# Mutating a minibinder against a HicB-like antitoxin domain

The target was a bacterial HicB-like antitoxin of toxin-antitoxin system domain-containing protein.

Target sequence: MHAVNTLEFDPMRQVVISRGESGYWIAECPSLPGCVSQGLTREEAIRNIKAAIALFIETLKDDGLAVPDDTFETTVIAV

Starting binder: SPRRYKKIKIRPQPPFVKEGEEYVLKAAAVDENGEIVMFDIPRRDARSEESIRAYVTRRLAQEEGGVEDYDELDALLDEALADPEIQRWLAQ

This is the structural model for those sequences.
């Protein structure tokens, strides 16, 4: 379990992982609006966002909707 | 304005614990605008079709816009719960 860029994730979906104020880990998929998961550990959050992405995409396909491309650039800045 | 949903899917997921609660199902609901709402269902509310229906209905009612048509929502839940994967999970 290593950096997102080098995992079995052929970079099909970018995921942003952060730690919430209550100590839980939050994972979100910017290319799939509303696709968010949580976990007590970073590993749980990663596992859960994978399941959420799969379900999100399945739901779109089942409804005949297009699956958004994950081709945009993501940048983190300090403000 | 009130929100209309057009598809609901429910799937088992690897269990995880948050604040003493074990979550065992994941739900996705797509509204008429193509926007998706996702949330997890705890084991205590996943014991029967009735409990899952009640939980999902309550959670969607709490979303911004609420639920415009509960009879329509019930029909979507009938479809979601008829899925063989959920039926197998409930039969355990």
């Amino acid at each position: 379990m290593h950096a997102v860029n080098t995992l079995e994730f052929d970079p099909m979906r970018q995921v942003v992982i952060s730690r919430g104020e209550s100590g839980y880990w939050i994972a979100e998929c910017p290319s799939l609006p509303g696709c968010v998961s949580q976990g007590l550990t970073r590993e749980e959050a990663i596992r859960n966002i994978k399941a959420a992405i799969a379900l999100f995409i399945e739901t779109l396909k089942d409804d005949g909707l297009a699956v958004p491309d994950d081709t945009f650039e993501t940048t983190v800045i300090a403000v | 304005s009130p929100r209309r949903y057009k598809k609901i899917k429910i799937r088992p997921q690897p269990p995880f614990v948050k604040e003493g609660e074990e979550y065992v199902l994941k739900a996705a609901a797509v509204d008429e605008n193509g926007e998706i709402v996702m949330f997890d269902i705890p084991r205590r509310d996943a014991r029967s079709e009735e409990s899952i229906r009640a939980y999902v209905t309550r959670r969607l009612a709490q979303e911004e816009g609420g639920v415009e048509d509960y009879d329509e929502l019930d029909a979507l839940l009938d479809e979601a719960l008829a899925d063989p994967e959920i039926q197998r999970w409930l039969a355990q």

Every structure and outcome below came from a model's prediction, and none from an experiment.

## The binder's second strand and the target's Q38

Trial 1 was F16->W. The binder's F16, on its second strand, only grazed the target's Q38, E44 and N48. With this variant, binding was expected to increase relative to the starting design. W16 packed against those residues and the target's G39, while the binder's K7 picked up packing on the target's D62. The larger indole ring probably covered surface that phenylalanine could hardly reach. This variant became the parent sequence, the best design so far and the base for further mutations.

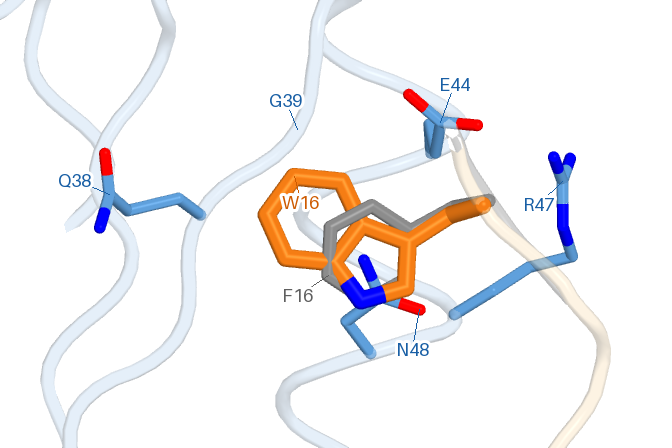
F16->W near the target's Q38, G39, E44, R47 and N48, with the old side chain in gray, the new one in orange and target residues in blue. These views use one predicted model apiece and draw its polar contacts as dashes; the discussion ignores those that don't recur across predictions.

## The target's D63 and L65

Trial 2 was G34->L, on the binder's fourth strand, where the glycine made only faint contact with the target's L65. Compared with the parent sequence, it was predicted to reduce affinity. L34 did pack on L65, but the binder's K6 stopped packing on the target's D63. Glycine allows backbone angles that leucine resists, so strain may have outweighed the new hydrophobic contact. G34 stayed.

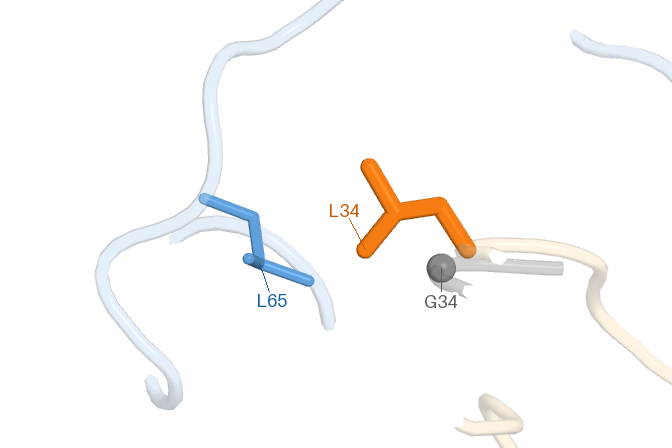
G34->L beside the target's L65.

Trial 3 was V30->R, on the third strand, where the valine rested against the target's T59. Engineered into the parent sequence, it tightened predicted binding. R30 formed a salt bridge with the target's D63 and packed on L65. The binder's K6 lost its hold on D63, while K7 gained a salt bridge there and packed on T59 instead of D63. Arginine likely suited this spot because its long stem could lie against a leucine while its tip reached an acid. R30 was carried forward.

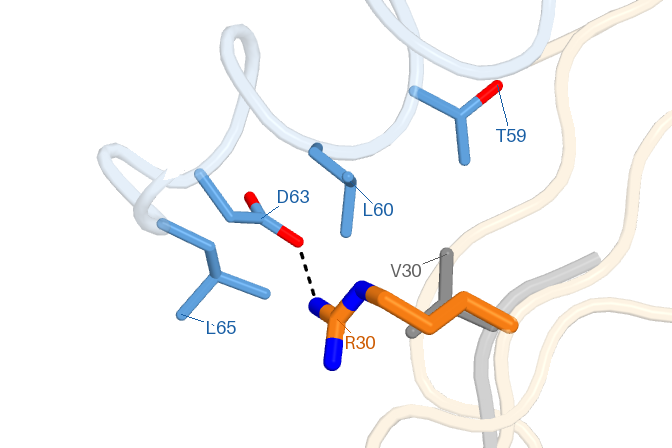
V30->R with the target's T59, L60, D63 and L65.

## The target's helix around L55

Trial 4 was R11->Y. The binder's R11, on the first strand, packed on the target's L55 and formed a salt bridge with E58. Grafting tyrosine onto the parent sequence greatly loosened its predicted grip. Y11 still lay against L55, but the salt bridge was gone, suggesting that packing alone was not enough here. The mutation was dropped.

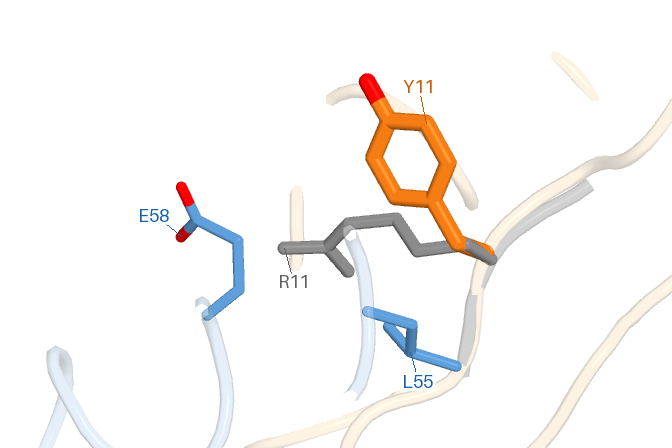
R11->Y facing the target's L55 and E58.

Trial 5, R11->F, replaced the same arginine and its contacts with the target's L55 and E58. The prediction was that this strongly disfavored complex formation. The model could not place the binder reliably, so there were no new contacts to interpret. As with tyrosine, the missing positive charge was a plausible cause, and R11 stayed.

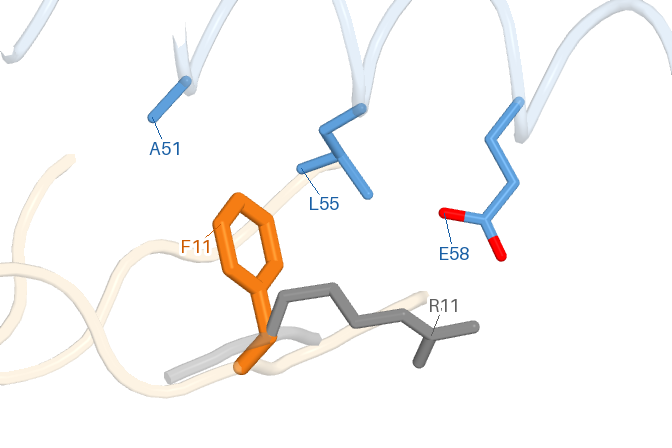
R11->F near the target's A51, L55 and E58.

Trial 6 was M38->F, on the fourth strand. The methionine sat in a hydrophobic patch formed by the target's C35, A52, L55 and F56. Here the model expected binding to fall sharply. F38 touched the same residues, and the binder's K9 gained packing on L55, but W16 came away from the target's N48 and K26 from A51. A rigid ring may have fitted less well than flexible methionine and nudged its neighbors out of place. M38 was retained.

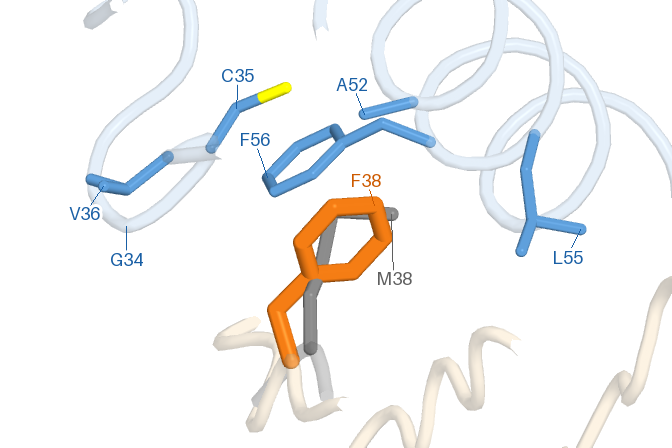
M38->F among the target's G34, C35, V36, A52, L55 and F56.

## The target's strands and the neighboring helix

Trial 7 was K18->Y. The binder's K18, on the second strand, packed on the target's Y24 and Q38 and hydrogen-bonded to Q38. With this variant, binding was expected to stay about level with the parent sequence. Y18 kept only the packing on Y24, so the Q38 contacts apparently contributed little or were offset by the ring. The parent sequence did not change.

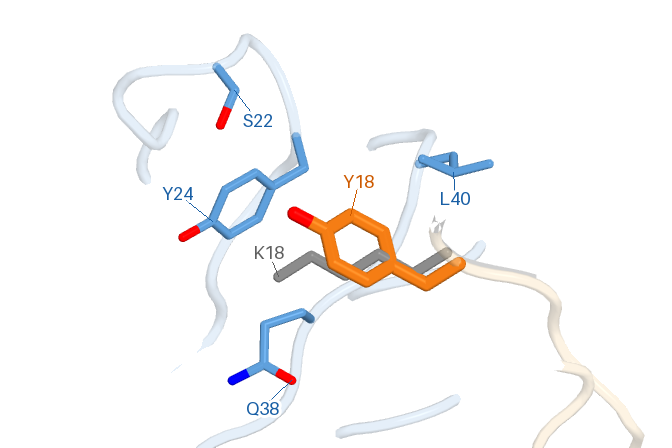
K18->Y near the target's S22, Y24, Q38 and L40.

Trial 8 was K26->E + R30->H, both on the third strand. The binder's K26 lay along the target's A51, A52 and L55, while R30 paired with D63 and packed on L65. Compared with the parent sequence, the pair was predicted to reduce affinity severely. No trustworthy bound arrangement emerged. Swapping positive side chains for an acid and a mostly neutral histidine probably suited this acidic helix poorly, though the effect could not be assigned to either mutation alone. Neither was kept.

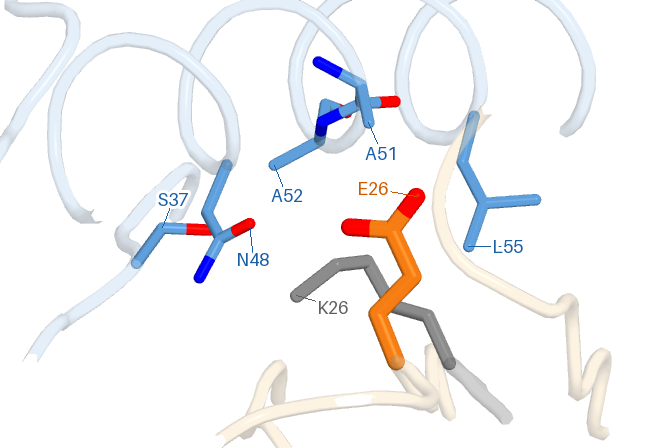
K26->E with the target's S37, N48, A51, A52 and L55.

Trial 9 was K18->L, again replacing the lysine that contacted the target's Y24 and Q38. Built into the parent sequence, it roughly preserved predicted binding. L18 packed on Y24 alone, and the binder's K26 lost contact with the target's A51. Lysine, tyrosine and leucine all offered Y24 some nonpolar surface, which may have been all this position needed. K18 remained.

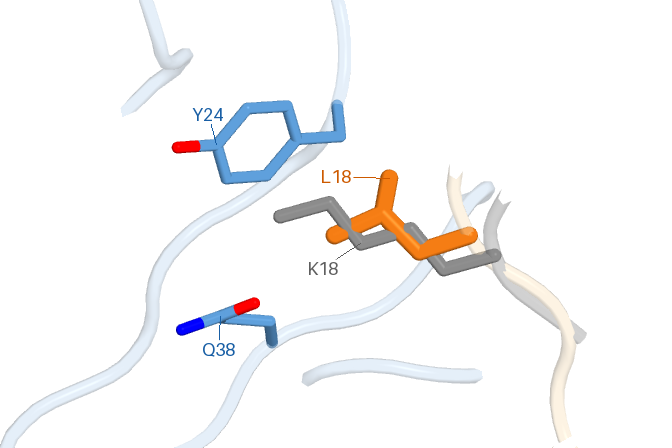
K18->L beside the target's Y24 and Q38.

Trial 10 was K7->R + K26->R. The binder's K7, on the first strand, packed on the target's T59 and D62 and formed salt bridges with D62 and D63, while K26 packed on A51, A52 and L55. Grafting the pair onto the parent sequence left its predicted grip about the same. R7 kept T59 and D63 but let go of D62. R26 kept A52 and L55, lost A51 and hydrogen-bonded to the target's S37. Retaining long, positive side chains likely preserved what mattered, although opposing effects could have canceled. The pair was not adopted.

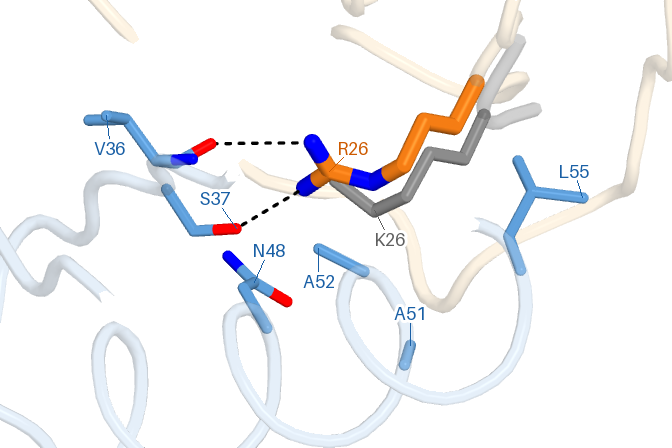
K26->R near the target's V36, S37, N48, A51, A52 and L55.

## Along the target's helix from N48 to D63

Trial 11 was V17->E + I36->F. The binder's V17, on the second strand, just brushed the target's L40 and E44, while I36, on the fourth, packed on F56, T59 and L60. Together, the mutations were predicted to favor complex formation. E17 made only slight contact with the target's Y24, and F36 packed on the same residues as isoleucine had. The binder's K7 gained packing on the target's D63, and A28 lost it on T59. Fuller coverage of the hydrophobic patch by phenylalanine was a reasonable explanation, but neither mutation was tried alone. Both entered the parent sequence.

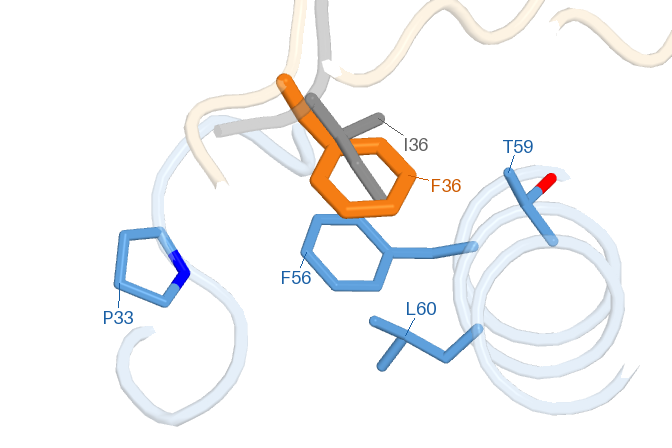
I36->F with the target's P33, F56, T59 and L60.

Trial 12 was K7->L. By now the lysine packed on the target's T59, D62 and D63 and made salt bridges with D62 and D63. For this mutation, the model expected binding to fall steeply. L7 scarcely reached T59 and D63. Farther away, the binder's W16 left the target's Q38 and G39 for R47, and K18 left Y24, while K9 and P14 gained contacts with L55 and A51, respectively. Since arginine had been tolerated here as part of a pair, the loss of charge and reach was the likely problem. K7 stayed.

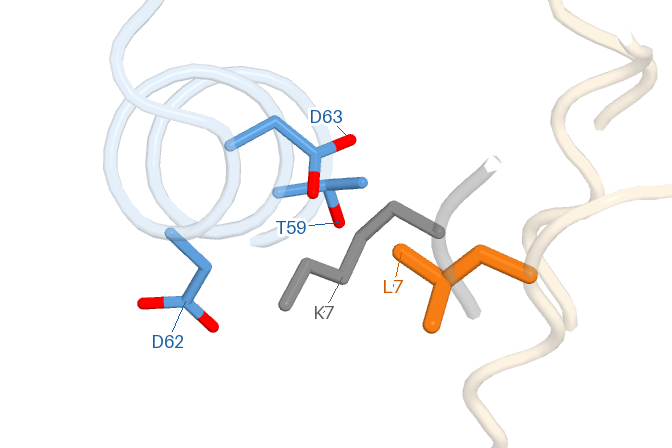
K7->L facing the target's T59, D62 and D63.

Trial 13 was K9->Y, also on the first strand. The binder's K9 packed on the target's E58, T59 and D62 and formed salt bridges with E58 and D62. With this variant, binding was expected to drop far below that of the parent sequence. Y9 packed on the target's L55 and T59, and the binder shifted, with K7 losing T59 and D62. New contacts appeared from the binder's P14 to the target's A51, along with hydrogen bonds from E22 to the target's E44, through backbone, and from Y23 to Q38. They apparently could not replace the salt bridges that had helped position the strand. The mutation was discarded.

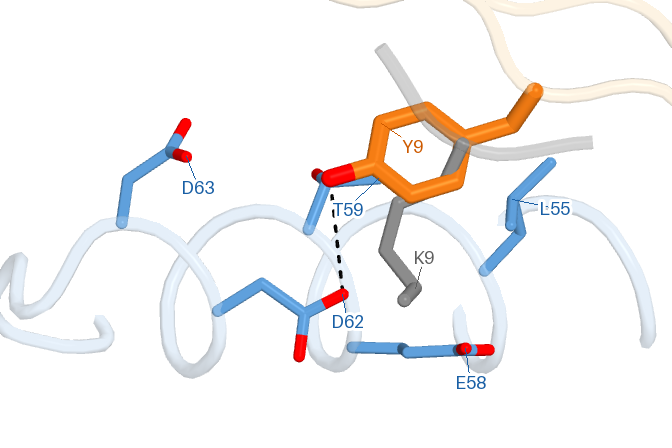
K9->Y near the target's L55, E58, T59, D62 and D63.

Trial 14 was R11->K, at the arginine that packed on the target's L55 and paired with E58. Compared with the parent sequence, it was predicted to leave affinity about the same. K11 reproduced both the packing and the salt bridge. Set beside the aromatic variants, this suggested that the position needed a positive charge on a flexible stem, which either residue could supply. The parent sequence kept R11.

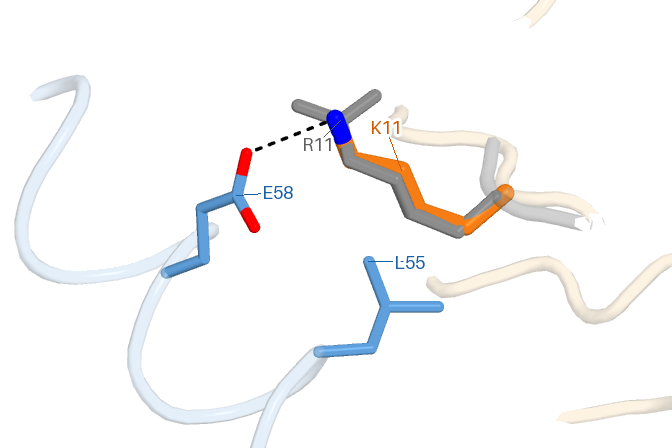
R11->K beside the target's L55 and E58.

Trial 15 was A27->Q, on the third strand, where the alanine had little contact with the target beyond brushing L55. Engineered into the parent sequence, it greatly loosened predicted binding. The model found no dependable placement for the binder, so contacts could not explain the result. Side chains alternate sides along a strand, and with the binder's K26 and A28 facing the target, glutamine may have crowded the binder's own interior. A27 was kept.

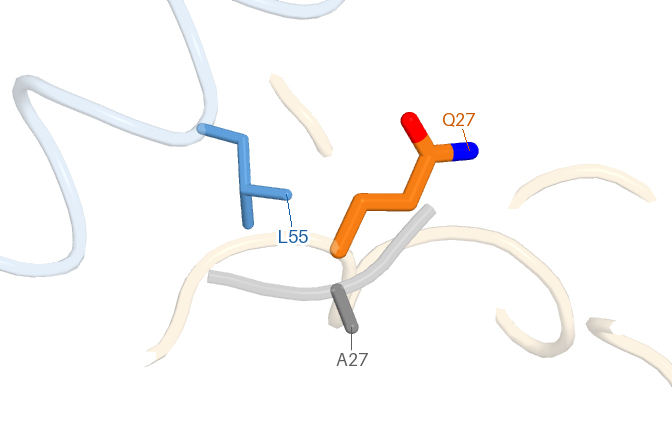
A27->Q near the target's L55.

Trial 16 was F36->D, replacing the ring that lay on the target's F56, T59 and L60. Grafting it onto the parent sequence weakened the predicted grip by a large margin. D36 held on to F56 only. The binder's R30 gained packing and a backbone hydrogen bond at the target's T59, and K9 gained packing on L55, without making up the difference. A short, charged side chain probably left the hydrophobic patch poorly covered and was costly to pull out of water. F36 stayed.

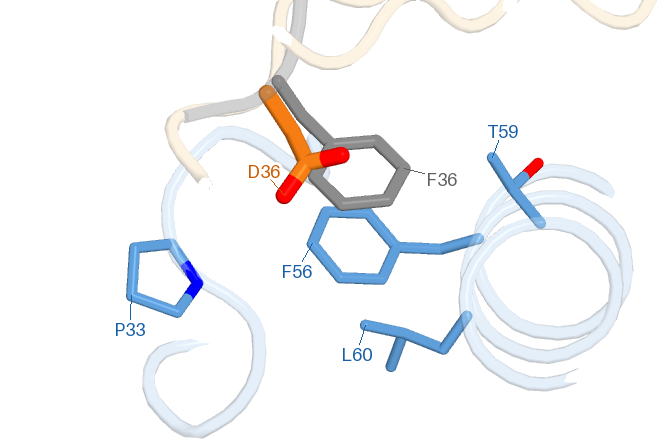
F36->D with the target's P33, F56, T59 and L60.

Trial 17 was Q13->S, in a binder loop where the glutamine only skimmed the target's N48 and A51. In the model, this left complex formation essentially unaffected. S13 made no lasting contact with the target, which fitted a position that contributed little. The binder's D83 also no longer sat near the target's like-charged E58, with no evident benefit. The mutation was not carried forward.

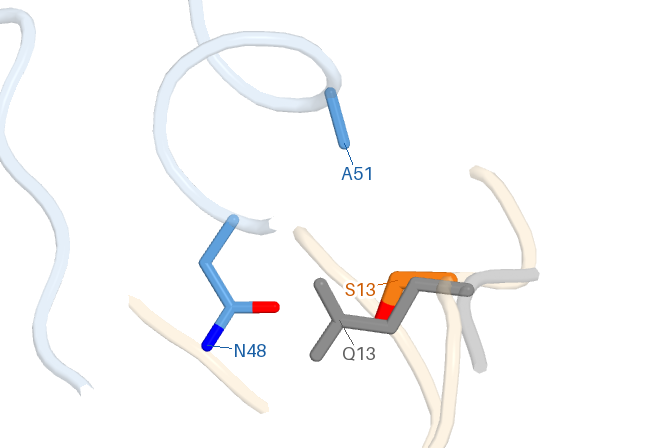
Q13->S near the target's N48 and A51.

## The whole interface

The best design overall came from trial 11 and carried F16->W + V17->E + V30->R + I36->F. It was predicted to bind far better than the starting design, with a confidently modelled interface.

Final binder: SPRRYKKIKIRPQPPWEKEGEEYVLKAAARDENGEFVMFDIPRRDARSEESIRAYVTRRLAQEEGGVEDYDELDALLDEALADPEIQRWLAQ

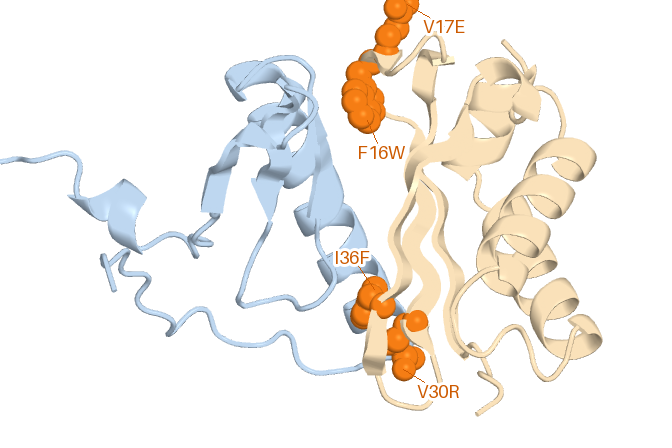
The final complex, with the target in pale blue, the binder in pale orange and the side chains that differ from the start as orange spheres.

The predictions favored long, positive side chains at binder positions 7, 9, 11 and 30, facing the target's E58, D62 and D63. Lysine and arginine both served at 11, whereas uncharged replacements at 7, 9 or 11 were among the most damaging mutations.

Beside that acidic stretch, the target's C35, A52, L55, F56 and L60 called for well-fitting hydrophobic partners: methionine rather than phenylalanine at binder position 38, and phenylalanine or isoleucine rather than aspartate at 36. Tryptophan was favored over phenylalanine at 16, against the target's Q38, G39, E44 and N48. A long, positive residue at 26 lay along the target's A52 and L55, though that position was never varied alone. Binder positions 13 and 18 tolerated the replacements tried.

The predictions argued against trading salt bridges for nonpolar packing, putting an acid on the hydrophobic patch, or enlarging the binder's A27 and G34 just because they hardly touched the target.